Substitutions in an antibody Fv against a DUF4873 protein

The starting design was an antibody Fv modelled across the strands of a DUF4873 domain-containing protein from Micromonosporaceae, with both its heavy chain (HC) and light chain (LC) in contact. Nothing here was measured; every structure and binding outcome is a computed prediction. Residues are numbered sequentially along each chain.

Target: MTAYSGPATLVLPDGTEHQVILAARIEPGGAIRRWSGLCDADGQTLWDALNAATPAVLRLQDGREGRALFQADGSFSGSGPAPFE

Starting design: VH: DVQLQESGPSLVKPSQTLSLTCSVTGDSIDKRIWSWIRKFPGNRLEYMGYVAIWDEAGYNPSLKSRISITRDTSKNQYYLDLNSVTTEDTATYYCANLSRSYWGQGTLVTVSA VL: DIVLTQSPATLSVTPGNSVSLSCRASQSVSSFLHWYQQKSHESPRLLIKYASTLESGIPSRFSGSGSGTDFTLSINSVETEDFGMYFCQQSQSWPYTFGGGTKLEIK

Structure prediction before any mutation:
Amino acid sequence: MTAYSGPATLVLPDGTEHQVILAARIEPGGAIRRWSGLCDADGQTLWDALNAATPAVLRLQDGREGRALFQADGSFSGSGPAPFE
Amino acid sequence: DVQLQESGPSLVKPSQTLSLTCSVTGDSIDKRIWSWIRKFPGNRLEYMGYVAIWDEAGYNPSLKSRISITRDTSKNQYYLDLNSVTTEDTATYYCANLSRSYWGQGTLVTVSA
Amino acid sequence: DIVLTQSPATLSVTPGNSVSLSCRASQSVSSFLHWYQQKSHESPRLLIKYASTLESGIPSRFSGSGSGTDFTLSINSVETEDFGMYFCQQSQSWPYTFGGGTKLEIK
């Protein structure tokens, strides 16, 4: 699978969990290890994710997890393997 | 301030396609996930589906064969198409973003012969 | 689909008194339960997110509690502006679902 769209749990480094909808893709360009997307969460949650000491976790409904670095607008880049490939 | 406004016909005949537009001002639709939600007579609410970047969409399984949600970032609009409507599709239709608590004012669509 | 059952269907209250509205889920939604108010001719307004977190700008007389399957919205000292419909909504599982609503009306 080269894309994911749907519900997920955003887990911040402090352990708090936030239900979100996200859209993510494996970025084209040969290397399939890079992935990025958009996570729709409230502004405070995104600010907390941006300022966290470690990447936040995106947990898919089937339990697979990926780590991601967020911007305040909700865009993110994967930090490690995509949880949906 | 962000504003969402639904537009489209208020009356649709059975078997036709219900088509609505949500116009968004004050925010770029390219950076959010946008939803359609409807309220039936009797106050029952149903989350219909959403559209995201790259036109990724997800739909309530109850509507999956009939629903399409699309967007046009150049117009800052997103759309609902609901095919093959029946009188059971009579409802007030809202465009929304739940995570930011943005809602349109709603538009009543009546499906009647 | 997760069914959310709200009770009572209608709640009559004299302004100044306090009320509690119930939402029960057919299976656990953890804390992923949200409360909305909808007044006549208005769109829904988020009151409480994640069972107990008050949304910015919402009066502190509103509070939420519960986890798993049983949730309560409490309104301390109801004001005349509080009359209308109240809905719970779950985001634990797709598709997201809403409760059938509780109508809060003047006694």

HC Ile33 lay against target Ile21, Leu22 and Asp40, while HC Asn97, Ser99 and Arg100 hydrogen-bonded to the target at Asp40 and Ala41. CDR-H2 covered target Ser5, Ala23 to Arg25, Gly37 and Leu38, and the LC loops gathered around target Gln19. Salt bridges joined HC Lys31, HC Glu56 and LC Lys49 to target Asp73, Arg25 and Asp42, respectively. This was the first working design, and each candidate was built on and compared with the working design of the moment.

The first candidate made the substitution HC A52G, and the predicted outcome was a steep decline in binding. Ala52, in CDR-H2, had only grazed target Ala23, yet with glycine the complex could not be placed reliably. So slight a contact does not explain the loss, though glycine may have made the loop too flexible. Alanine stayed.

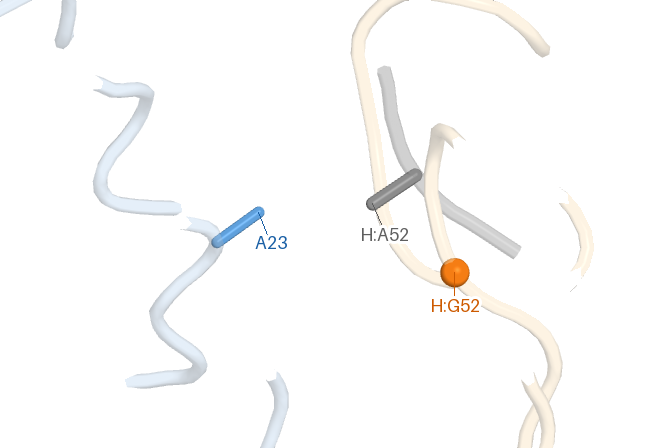
HC A52G beside target Ala23, with the old side chain in gray, the new in orange and target residues in blue. Here and below, any dashes link polar atoms that lie close in one sampled model; the text counts only contacts that most of the models share.

HC I33F, HC E56H and LC S91D together produced tighter predicted binding than the working design. In CDR-H1, Phe33 extended the packing to target Ala23, Leu38 and Cys39 but lacked the backbone hydrogen bond to Asp40. In CDR-H2, His56 gave up the salt bridge to target Arg25 and bonded to the backbone of target Tyr4. In CDR-L3, Asp91 held target Gln19 as serine had. The LC Lys49 salt bridge also disappeared. No single substitution could be credited, and all three were carried forward.

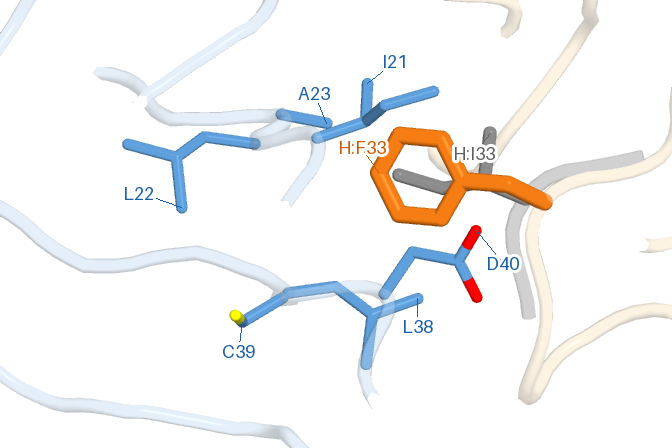
HC I33F among target Ile21 to Ala23 and Leu38 to Asp40.

LC F32M was logged next, and predicted affinity worsened sharply. The Phe32 ring in CDR-L1 had rested on target Gln19, whereas methionine gave no dependable pose. A flexible chain may be a poor replacement for a flat ring against a glutamine. The candidate was dropped.

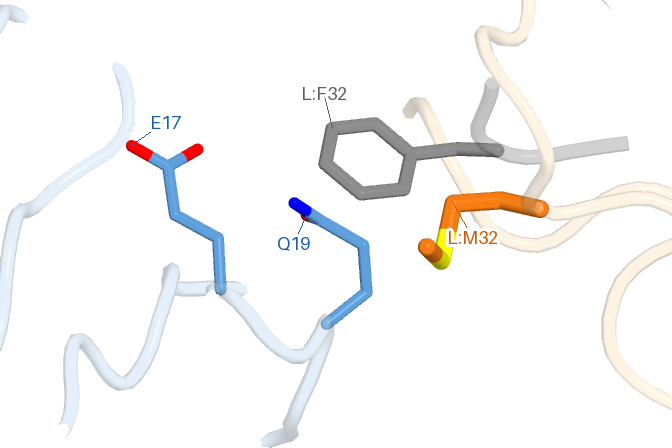
LC F32M with target Glu17 and Gln19.

Per the model, LC F32T lowered affinity greatly. The short threonine kept no stable contact with the target. LC Tyr50 and Asp91 lost their hydrogen bonds to target Gln19, as did HC Asn97 to target Asp40, suggesting that the ring helped seat the wider interface. Phenylalanine was retained.

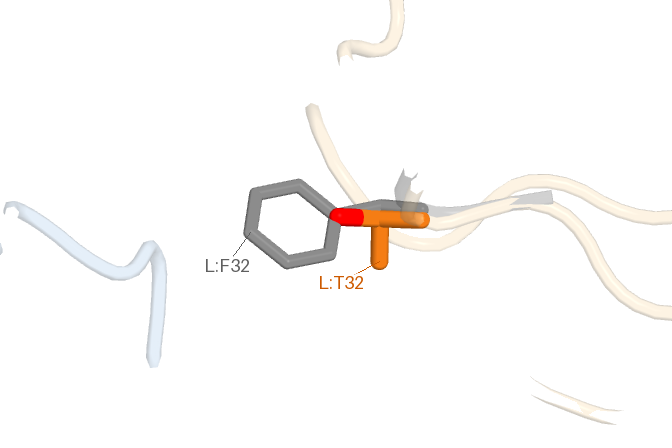
LC F32T, with the old binder laid onto the new pose.

HC Y50F was evaluated, and the predicted effect on binding was neutral. Removing this CDR-H2 hydroxyl cost hydrogen bonds to target Ser5 and the Gly6 backbone, but the ring still lay on target Ile21. HC His56 picked up a bond to target Ser5, which may have compensated. The working design kept tyrosine.

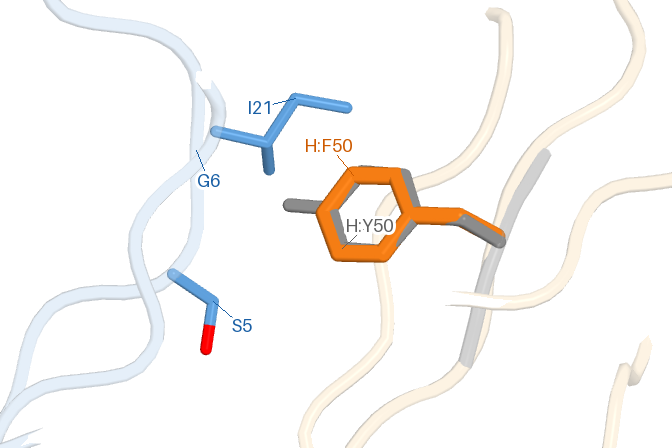
HC Y50F with target Ser5, Gly6 and Ile21.

The next change was LC S93T, and predicted binding was essentially unchanged. Serine and threonine alike only brushed target Gln61 from CDR-L3, so the extra methyl group probably had little to act on. HC His56 slipped off target Ala24 at no evident cost. Serine stayed.

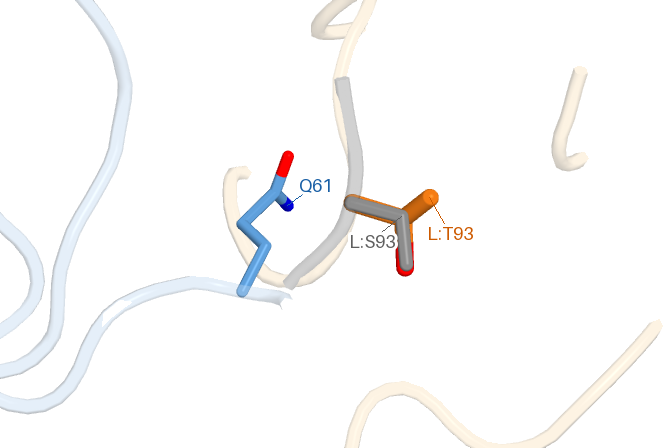
LC S93T near target Gln61.

Compared with the working design, HC N97Y gave much looser modelled binding. Asn97, in CDR-H3, had hydrogen-bonded to target Asp40, which tyrosine scarcely met. The pose shifted, perhaps to fit the ring, and HC Tyr50 lost target Gly6 and Ile21. New salt bridges, from HC Arg100 to target Asp40 and LC Lys49 to target Asp42, did not rescue the candidate, and it was discarded.

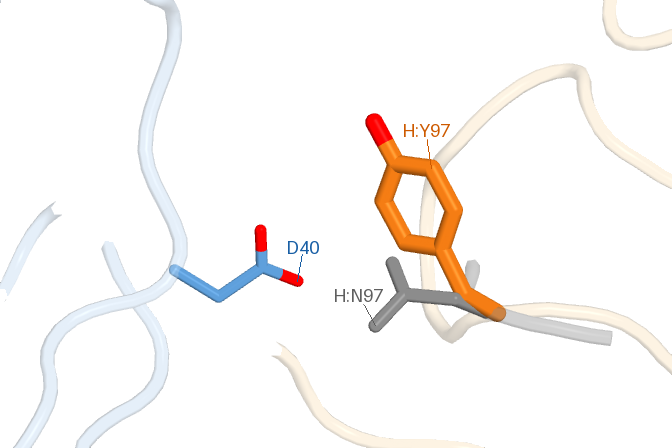
HC N97Y and target Asp40, with the old binder laid onto the new pose.

HC N97K, HC R100L and LC Y50S were logged together, and computed affinity fell heavily. The old residues had hydrogen-bonded to target Asp40, the Ala41 backbone and the Gln19 backbone, respectively. None of the replacements held a lasting contact, not even lysine, whose charge might have seemed suited to an aspartate. The damage could not be apportioned, and none was kept.

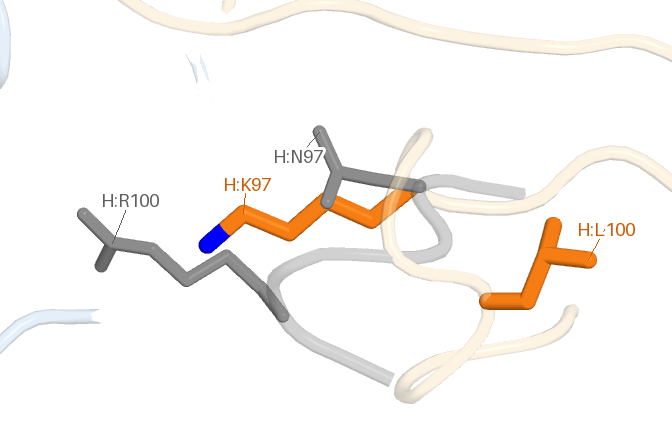
HC R100L and N97K, with the old binder laid onto the new pose.

According to the model, HC N97D reduced affinity severely. Aspartate matches asparagine in size, but it replaced a hydrogen-bond donor with a negative charge close to target Asp40. Repulsion probably explains why neighbouring HC Ser99 also came off target Asp40 and HC Arg100 lost its bond to target Ala41. Asparagine remained.

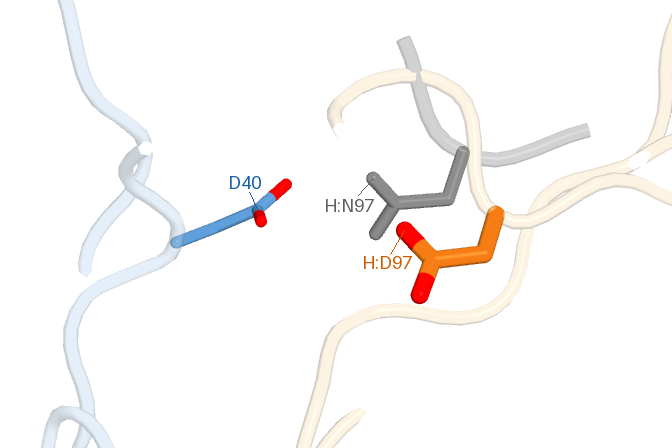
HC N97D beside target Asp40.

HC R100G was assessed, and the computed call was strongly unfavorable. This CDR-H3 arginine had bonded to the backbone of target Ala41 and lain against Asp42, while glycine made no consistent contact. A long, positive side chain appeared to suit this acidic loop, and arginine stayed.

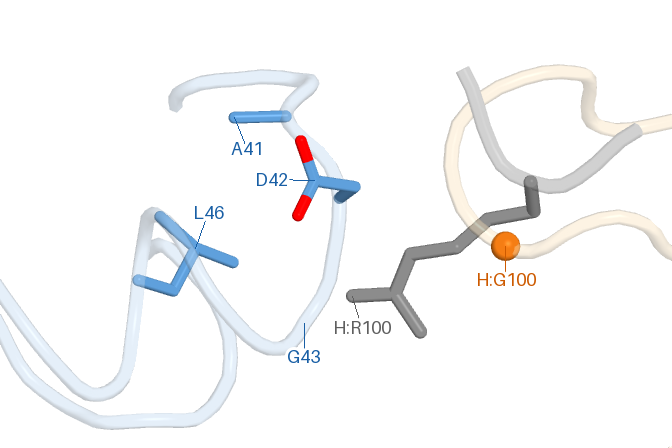
HC R100G with target Ala41, Asp42, Gly43 and Leu46.

The substitution LC Y96F was made, with no appreciable change in predicted binding. The CDR-L3 ring remained on target Ile21 and now also met Pro7. Against these nonpolar partners the hydroxyl seemed dispensable, but the working design was left as it was.

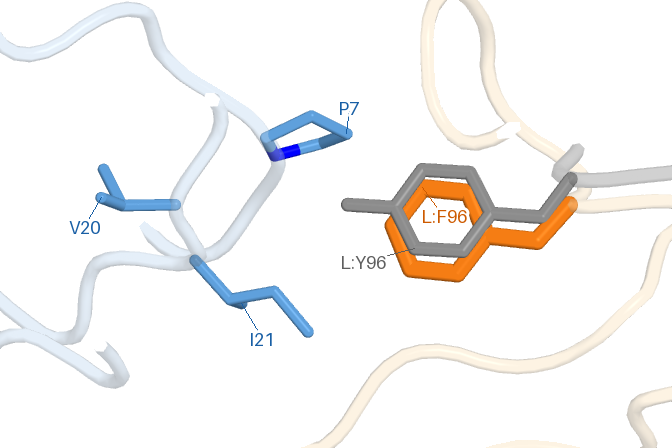
LC Y96F with target Pro7, Val20 and Ile21.

Set against the working design, HC F33Y, HC N97Y and LC F32T produced far weaker predicted binding. The old residues had engaged the target around Ile21, Asp40 and Gln19, and the new combination yielded no trustworthy pose. The latter two substitutions had each been damaging alone, so the effect of HC Tyr33 could not be read. All three were dropped.

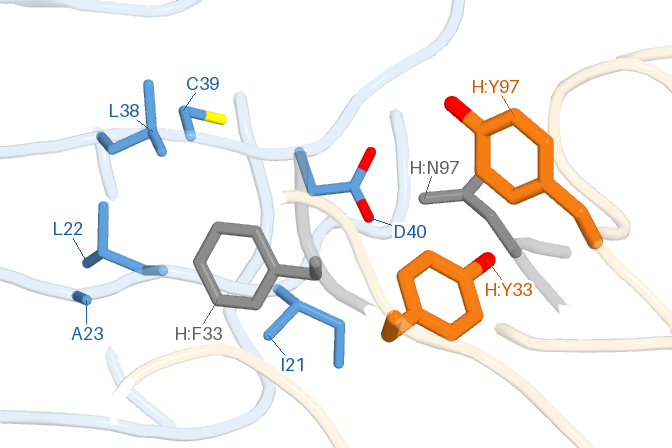
HC F33Y and N97Y with target Ile21 to Ala23 and Leu38 to Asp40.

LC F32L was logged, and expected affinity was much worse. Where phenylalanine had covered target Gln19, leucine left the pose uncertain. Taken with methionine and threonine, this suggested that the position needed the aromatic ring's shape as well as hydrophobicity. The ring was kept.

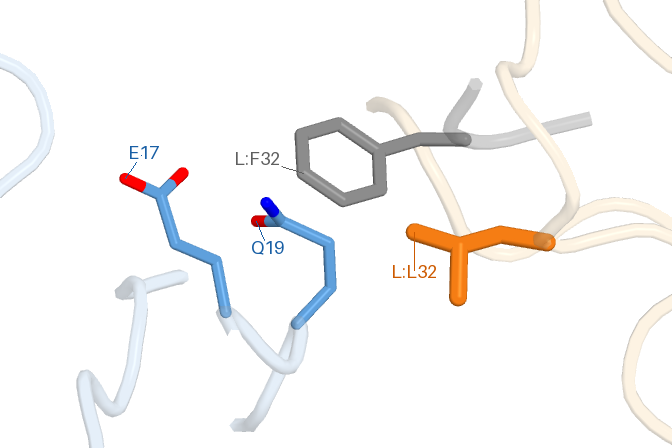
LC F32L with target Glu17 and Gln19.

Per the model, HC H56L boosted affinity. Histidine had bonded to the target Tyr4 backbone and touched Ser5, Ala23 and Ala24. Leucine instead settled against target Ala3 and Ala23, and the backbone of HC Ala57 gained a hydrogen bond to target Ser5. An aliphatic side chain plausibly suited the two alanine methyl groups better. Leu56 entered the working design.

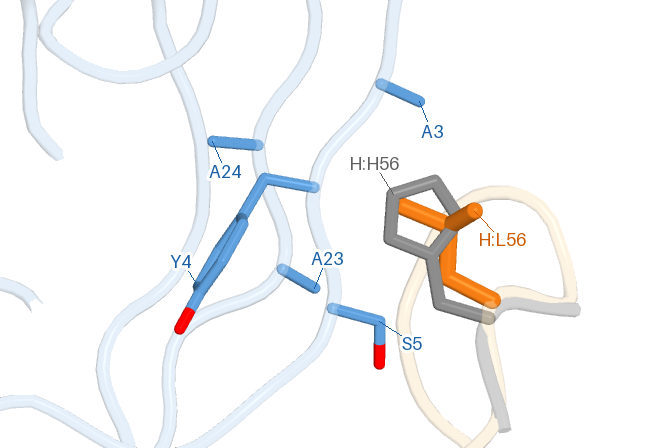
HC H56L with target Ala3, Tyr4, Ser5, Ala23 and Ala24.

HC R100L was evaluated alone, and the prediction was unfavorable. Leucine lost the bond to the target Ala41 backbone, and HC Asn97 and Ser99 lost theirs to target Asp40. Added packing elsewhere, including HC Leu98 on target Ile21, apparently could not replace that polar network. Arginine was retained.

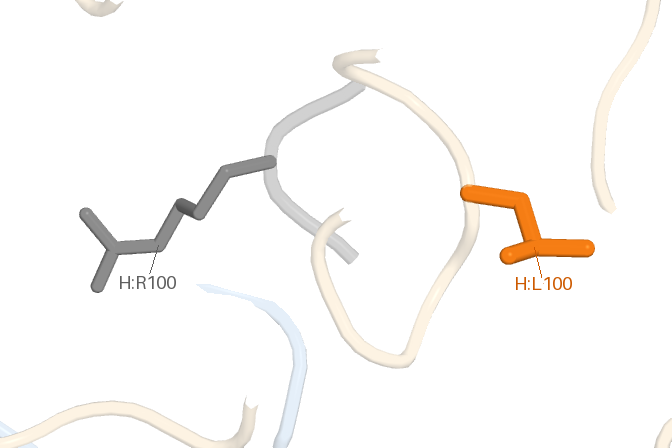
HC R100L, with the old binder laid onto the new pose.

The change LC Q92K left modelled binding about level. This CDR-L3 residue's backbone hydrogen bond moved from target Gln19 to Gln61, and HC Ala57 lost its bond to target Ser5. Contact through the main chain may be why the side chain mattered little. Glutamine stayed.

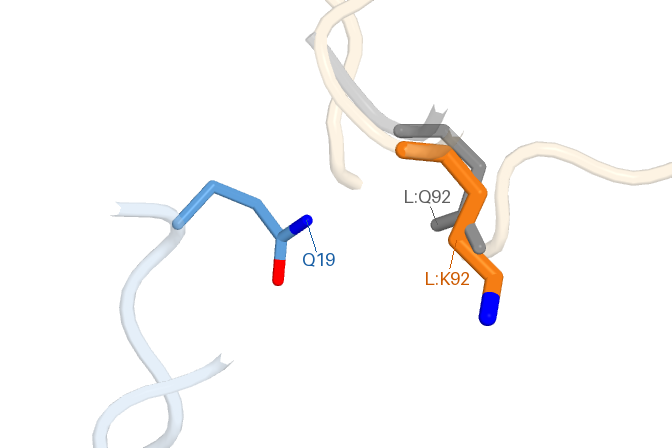
LC Q92K near target Gln19.

HC F33I, which restored the starting residue, produced tighter predicted binding than the working design. Isoleucine kept target Ile21, Leu22 and Asp40 but gave up Ala23, Leu38 and Cys39. HC Tyr50 and Leu56 now packed against target Ser5, although HC Ala57 lost its bond there, and HC Ser99 bonded to the target Asp40 backbone. The smaller residue may have let the flanking loops sit closer, so phenylalanine need not have helped in the earlier triple substitution. Ile33 was carried forward.

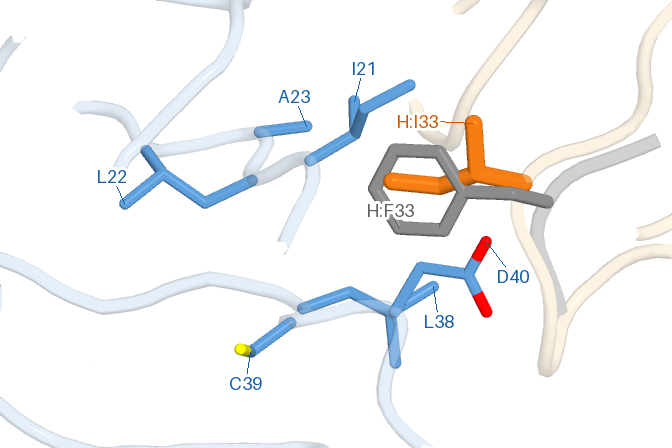
HC F33I among target Ile21 to Ala23 and Leu38 to Asp40.

LC D91Y was logged, and computed affinity dropped steeply. Tyrosine still touched target Gln19, but the backbone hydrogen bond that both serine and aspartate had made was gone. LC Tyr50 came off target His18, and CDR-H3 lost contacts at target Asp40 and Asp42, despite new ones from LC Phe32 and Gln92. The bulky ring probably crowded the interface, and aspartate stayed.

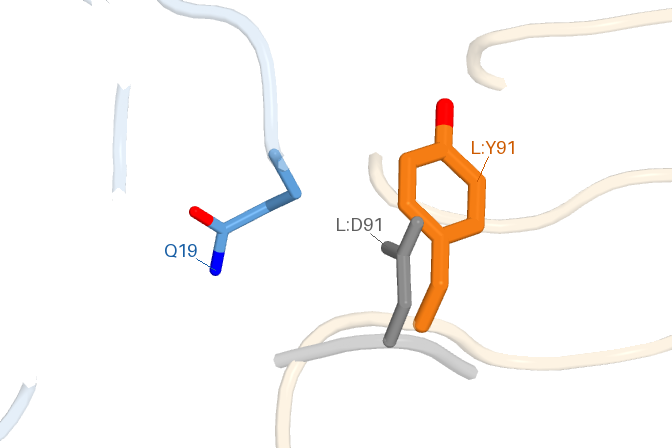
LC D91Y beside target Gln19.

The best design overall differed from the start only by HC E56L and LC S91D. It was predicted to bind far better than the starting design, with a confidently modelled interface.

Final design: VH: DVQLQESGPSLVKPSQTLSLTCSVTGDSIDKRIWSWIRKFPGNRLEYMGYVAIWDLAGYNPSLKSRISITRDTSKNQYYLDLNSVTTEDTATYYCANLSRSYWGQGTLVTVSA VL: DIVLTQSPATLSVTPGNSVSLSCRASQSVSSFLHWYQQKSHESPRLLIKYASTLESGIPSRFSGSGSGTDFTLSINSVETEDFGMYFCQQDQSWPYTFGGGTKLEIK

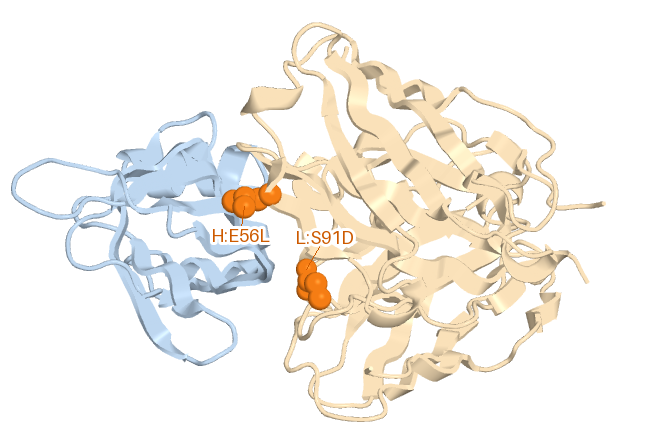
The final complex, with the target in pale blue, the binder in pale orange and the side chains of HC E56L and LC S91D as orange spheres.

For this target, the predictions favored medium-sized aliphatic side chains on the nonpolar strand surface: isoleucine at HC 33 against target Ile21 and Leu22, and leucine at HC 56 against target Ala3 and Ala23. The acidic stretch from target Asp40 to Asp42 was best served by hydrogen-bond donors, namely the compact HC Asn97 and Ser99 and the long, positive HC Arg100. Target Gln19 favored an aromatic ring at LC 32 and a small residue at LC 91 that preserved the backbone bond, although aspartate was never compared with serine in isolation.

The hydroxyls of HC Tyr50 and LC Tyr96 were individually dispensable, and LC 92 and 93 tolerated the substitutions tried. The predictions argued against glycine at HC 52, bulk or negative charge at HC 97, removing the arginine at HC 100, nonaromatic residues at LC 32 and a large ring at LC 91. Extra contacts or salt bridges did not by themselves mean better predicted binding.